The binder covered a surface of a helix-turn-helix domain protein from Micrococcales made up of an exposed beta strand, the neighbouring hydrophobic helix faces and the N-terminus. Two binder strands flanked the target strand to form a shared sheet, while binder helices lay over the adjoining surface. All structures and outcomes here came from computation, not from an assay.

Target sequence: MLTTVRELGAALRDARRASGLSQEALAERAGVSRPWLSRLETAANPGAELRKVLDVLTALGLAVKLGPSPKPAFDDDTDPFADMFGDQT

Starting binder: SNPPPYGMELIPLEEAREYLKNGVPPGYLVFSAEQRENIDEIVKEILKATAESEKYPESVREAAKKILEKGKGLKFLELAVNNPEFLKEVAKKL

The starting binder was the first reference, and each candidate was built on the reference of the moment and compared with it.

## Candidate 1: positions 4 and 81

With Pro4Lys and Val81Trp, predicted affinity decreased. Binder loop residue 4 moved from target Pro68 to Thr3. In the fourth helix, Trp81 kept valine's contacts with target Thr3 and Leu66, reached Thr4 and hydrogen-bonded to the Thr3 backbone. Binder Met8 lost both threonines, so the newcomers may have crowded it out.

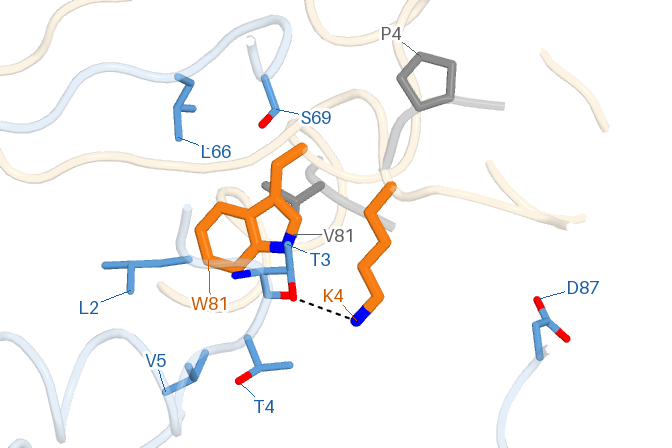
Val81Trp and Pro4Lys near target Thr3, Thr4 and Leu66, with old side chains gray, new ones orange and target residues blue. Dashes in these pictures mark polar contacts in a single prediction; some don't hold up in repeat predictions, and the text doesn't count them.

## Candidate 2: positions 9 and 33

Glu9Tyr and Ala33Ile had essentially no predicted effect. In the binder's first strand, Tyr9 kept the backbone bond to target Lys65 and exchanged the salt bridge for contacts with Met1, Lys65 and Pro70 and hydrogen bonds to the Pro68 and Ser69 backbone. Binder loop residue 33 left target Leu54 and only grazed Thr58. Gains and losses may have cancelled, and neither mutation was kept.

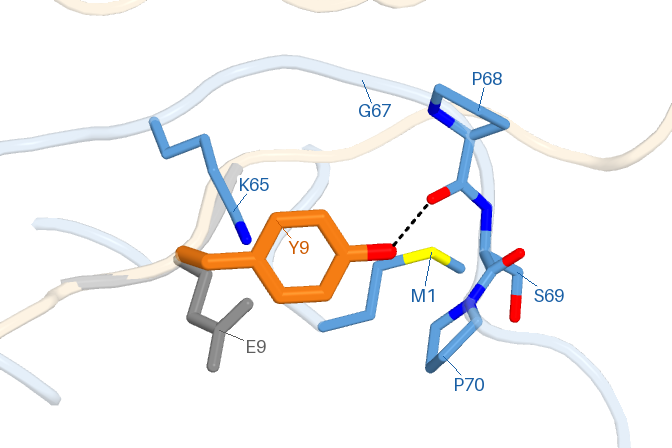
Glu9Tyr with target Met1, Lys65, Pro68, Ser69 and Pro70.

## Candidate 3: positions 81 and 87

Val81Ser with Leu87Gln likely meant worse binding in the model. Both original helical side chains had rested against target Leu66, which their polar replacements hardly reached. That exposed leucine probably favored a hydrophobic cover.

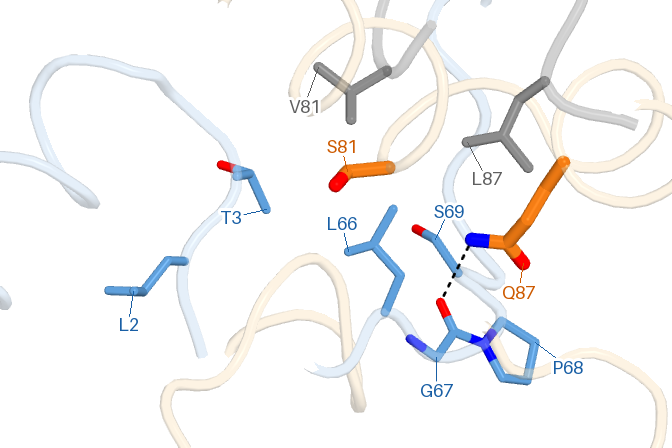
Val81Ser and Leu87Gln near target Leu2, Thr3, Leu66 and Gly67.

## Candidate 4: positions 4 and 37

The Pro4Ile and Glu37Arg mutations spared predicted affinity. Binder Ile4 met target Pro68 as proline had, while loop residue 37 lost its backbone hydrogen bond to target Arg51. That bond appeared dispensable, and the reference stood.

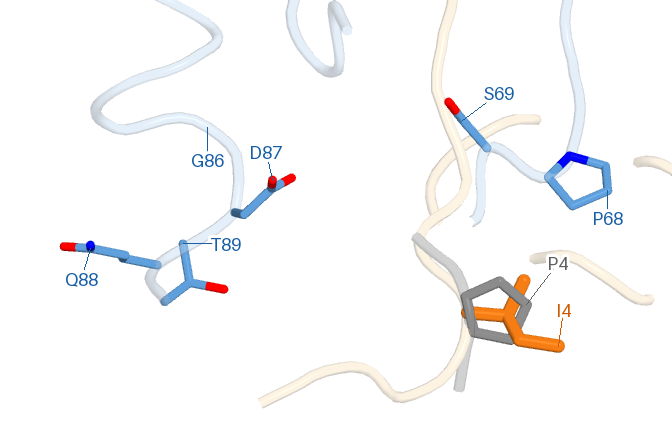
Pro4Ile with target Pro68 and Ser69.

## Candidate 5: positions 31 and 39

After Phe31Leu and Ile39Tyr, predicted affinity was higher. In the binder's second strand, Leu31 kept target Leu54, Leu66 and the backbone bond to Val64, but swapped side-chain contact with Val64 for Leu50. In the second helix, Tyr39 held target Leu50 and traded Arg51 for Leu54. The pair plausibly fitted this leucine patch better, though neither could be credited alone. This became the reference.

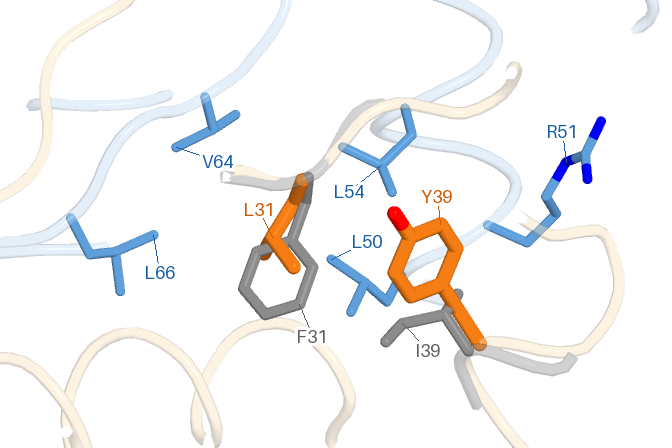
Phe31Leu and Ile39Tyr with target Leu50, Arg51, Leu54, Val64 and Leu66.

## Candidate 6: positions 8 and 36

Predicted affinity following Met8Asn and Arg36Ile fell steeply. In the first strand, Met8 had nestled among target Leu2, Thr3, Thr4, Val64 and Leu66. Asparagine retained only the leucines, including the backbone bond to Leu2, and binder Leu31 lost target Leu50 and Leu66. Loop residue 36 kept its backbone bond to target Arg51, leaving the short amide in a largely nonpolar pocket as the likelier culprit.

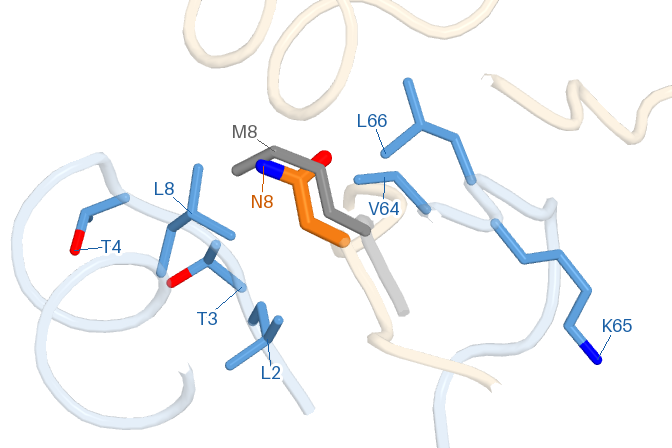
Met8Asn among target Leu2, Thr3, Thr4, Val64 and Leu66.

## Candidate 7: positions 28 and 72

Tyr28Glu with Lys72Glu was predicted to be favorable. Binder loop residue 28 stayed against target Gly67 and Pro68 and now formed a salt bridge to Lys65, which lost its salt bridge to binder Glu9 and hydrogen bond to binder Tyr19. In another loop, Glu72 settled against target Pro46, which lysine had only brushed. Either better charge pairing or that closer fit could have helped, and both mutations entered the reference.

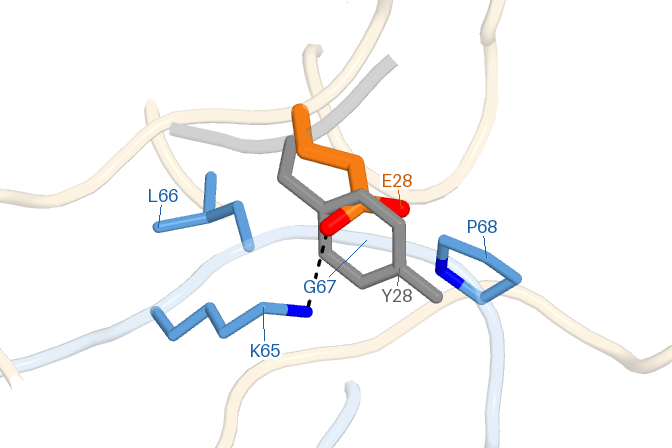
Tyr28Glu with target Lys65, Gly67 and Pro68.

## Candidate 8: positions 2 and 36

For Asn2Glu and Arg36Ala, the prediction was weaker binding. Binder residue 2 had no lasting target contact in either form, and Ala36 preserved the backbone bond to target Arg51. The contacts did not explain the decline.

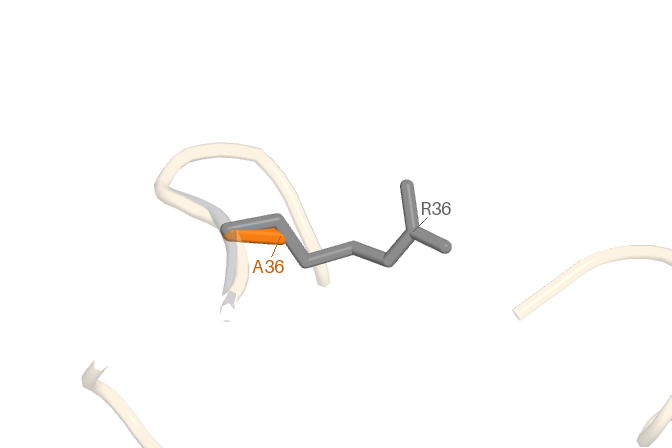
Arg36Ala, with no target residue close enough to be drawn.

## Candidate 9: positions 6, 8 and 10

Tyr6Phe, Met8Asn and Leu10Phe, all in the first strand, severely compromised predicted affinity. Binder Phe6 kept target Gly67 and Pro68 and added Leu66. Phe10 extended beyond leucine's partners, target Ala11, Leu57 and Leu62, to Leu2, Leu8, Leu12 and Val64. Asn8 again gave up target Thr3, Thr4 and Val64. The repeat strengthened the case against asparagine, although the larger ring at 10 may also have fitted poorly.

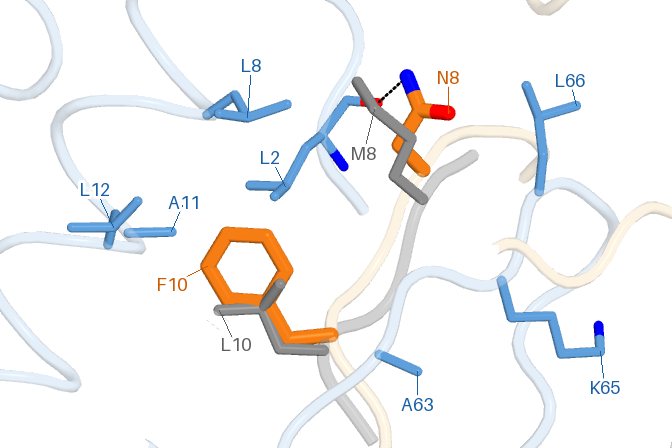
Leu10Phe and Met8Asn with target Leu2, Leu8, Ala11, Leu12 and Leu66.

## Candidate 10: positions 1 and 80

After Ser1Asp and Ala80Val, computed affinity was lower. Binder residue 1 stayed clear of the target. In the fourth helix, Val80 closed on target Leu66, which alanine had only skimmed, while binder Leu77 shifted from Leu66 to Leu50. The added bulk may have disturbed the helix's seating.

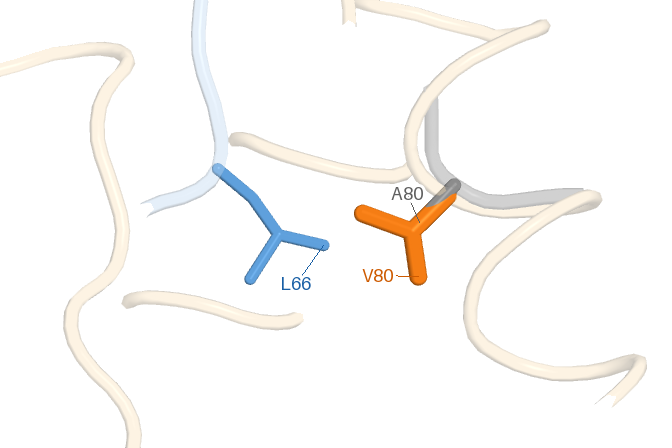
Ala80Val beside target Leu66.

## Candidate 11: positions 40 and 77

Predicted affinity decreased with Asp40Ser and Leu77Val. From the second helix, binder Asp40 had touched target Glu49 and Leu50 and hydrogen-bonded to the Leu50 and Arg51 backbone, an arrangement suited to a carboxylate capping a helix's start. Serine lost those bonds. Val77 scarcely reached target Leu66, and binder Leu74 lost target Pro46 and Leu50. Either shortening could have been responsible.

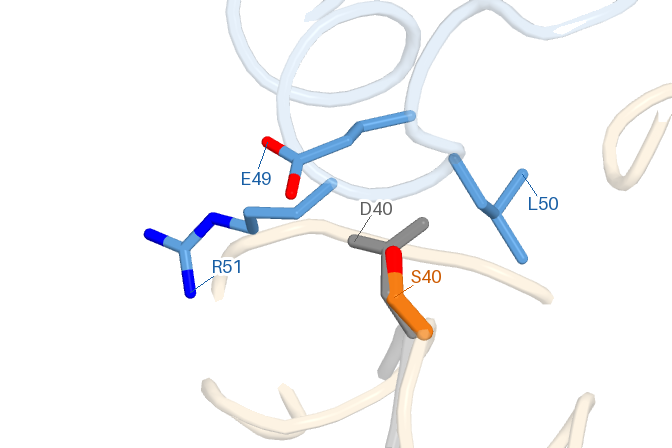
Asp40Ser near target Glu49, Leu50 and Arg51.

## Candidate 12: positions 16 and 40

Ala16Asp with Asp40Glu was unfavorable in the prediction. Binder Glu40 reproduced aspartate's contacts, while Asp16, in the first helix, pressed against target Ala63, previously only grazed. Binder Leu29 lost its side-chain contact with target Leu66. A charge against a methyl group, or a strained longer cap, might account for the loss.

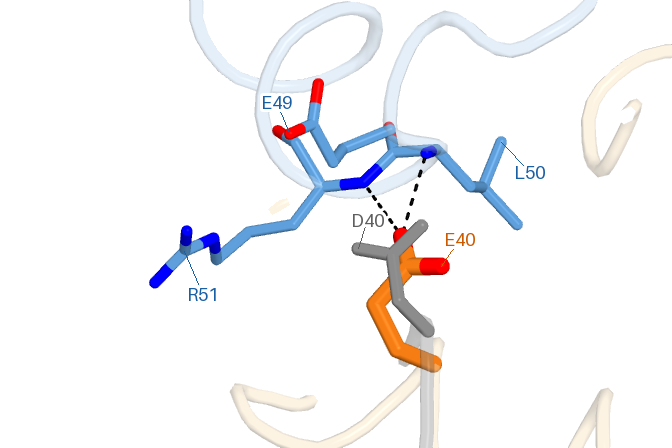
Asp40Glu near target Glu49, Leu50 and Arg51.

## Candidate 13: positions 10, 77 and 81

Leu10Trp, Leu77Lys and Val81Leu likely meant far worse binding in the model. Binder Trp10 added target Leu2, Leu8 and Val64, but the binder shifted on the target. Residues 77 and 81 both left target Leu66, 81 also left Thr3, and binder Met8 lost side-chain contact with target Leu2 and Thr3. An oversized ring and a charge at a hydrophobic site were both plausible causes.

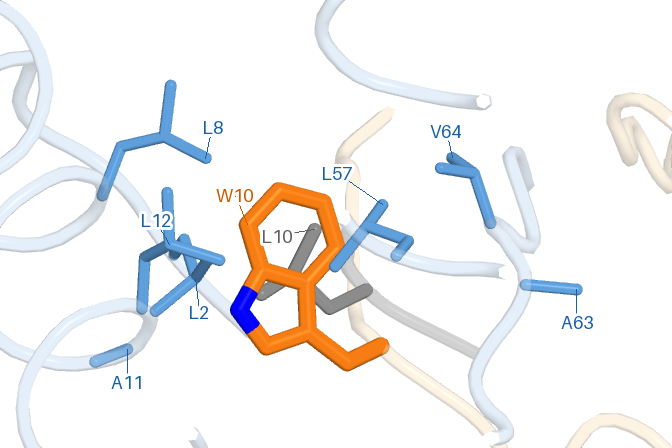
Leu10Trp among target Leu2, Leu8, Ala11, Leu57 and Val64.

## Candidate 14: positions 3, 35 and 73

The Pro3Tyr, Gln35Arg and Gly73Tyr mutations boosted predicted affinity. Binder loop residues 3 and 35 made no persistent target contact before or after. At the start of the fourth helix, Gly73 had only brushed target Pro46 and Gly47, whereas Tyr73 formed a backbone-to-backbone hydrogen bond with Pro46. Replacing flexible glycine may have steadied this segment, though the mutation was not tested alone. All three joined the reference.

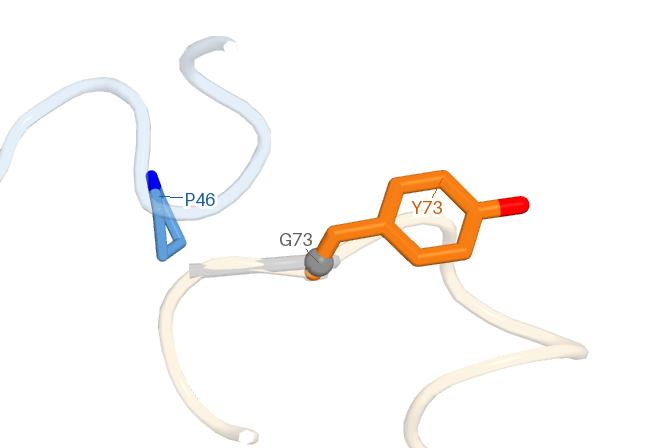
Gly73Tyr beside target Pro46.

## Candidate 15: positions 4, 6 and 77

After Pro4Leu, Tyr6Trp and Leu77Ile, predicted affinity was about the same. Binder Leu4 reached target Pro68 and Pro72, and Trp6 covered Gly67 and Pro68 as tyrosine had. Ile77 moved from target Leu66 to Val5, and binder Tyr73 lost its bond to target Pro46. New hydrophobic contacts may have offset the losses, and nothing was carried forward.

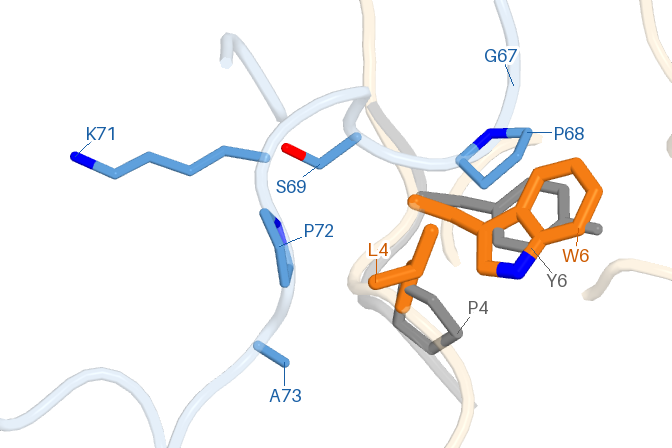
Tyr6Trp and Pro4Leu with target Gly67, Pro68 and Pro72.

## Candidate 16: positions 4 and 6

Predicted affinity was maintained with Pro4Leu and Tyr6His. Binder Leu4 made no stable target contact this time, and His6 lay over target Gly67 and Pro68 much like tyrosine. That flat stretch seemed to accept various rings. The reference was unchanged.

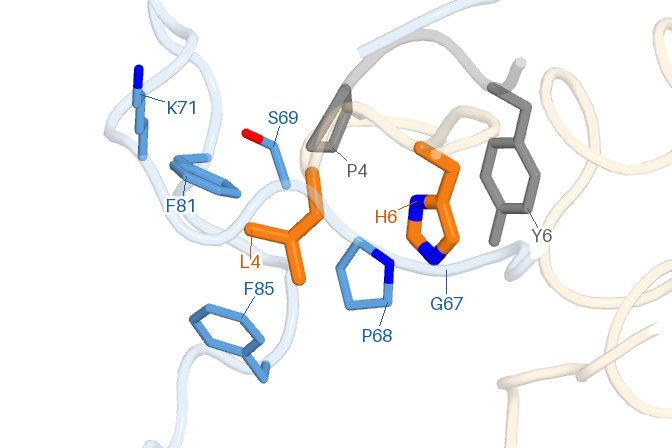
Tyr6His and Pro4Leu near target Gly67, Pro68 and Ser69.

## What the predictions favored

Candidate 14 was the best design, with a confidently modelled interface and far better predicted binding than the start. It carried Pro3Tyr, Tyr28Glu, Phe31Leu, Gln35Arg, Ile39Tyr, Lys72Glu and Gly73Tyr.

Final binder: SNYPPYGMELIPLEEAREYLKNGVPPGELVLSAERRENYDEIVKEILKATAESEKYPESVREAAKKILEKGEYLKFLELAVNNPEFLKEVAKKL

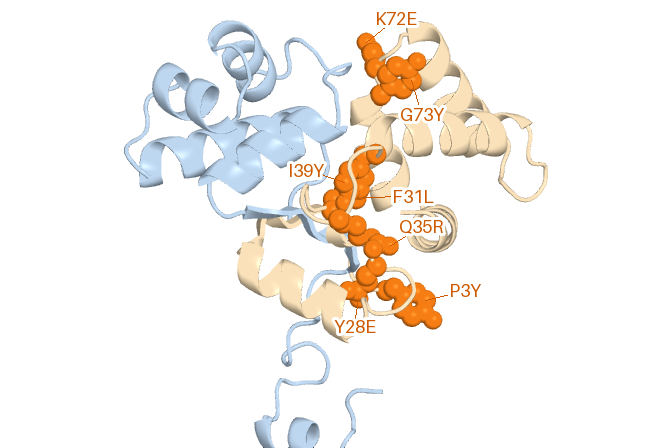
The final complex, with the target pale blue, the binder pale orange and side chains that differ from the start as orange spheres.

The predictions favored a binder that paired its backbone along both edges of the target strand and filled the adjacent hydrophobic surface with well-sized side chains. These were binder Met8 between target Leu2, Val64 and Leu66; Leu10 against target Ala11, Leu57 and Leu62; Leu31 with Tyr39 over target Leu50 and Leu54; and Leu77, Val81 and Leu87 around target Leu66. Binder Leu74, against target Val5 and Val53, was never varied.

At the rim, they favored binder Asp40 on the backbone of target Leu50 and Arg51, Glu28 beside target Lys65, and Glu72 and Tyr73 near target Pro46. Binder position 4 tolerated aliphatic replacements, and position 6 took different rings.

Because mutations always came in groups, the warnings were inferences. The predictions argued against asparagine at binder position 8, aromatic bulk at 10, replacing Asp40 or Val81, and polar or charged side chains at 77 and 87. Extra contacts were no guarantee of better predicted binding, especially when established ones were displaced.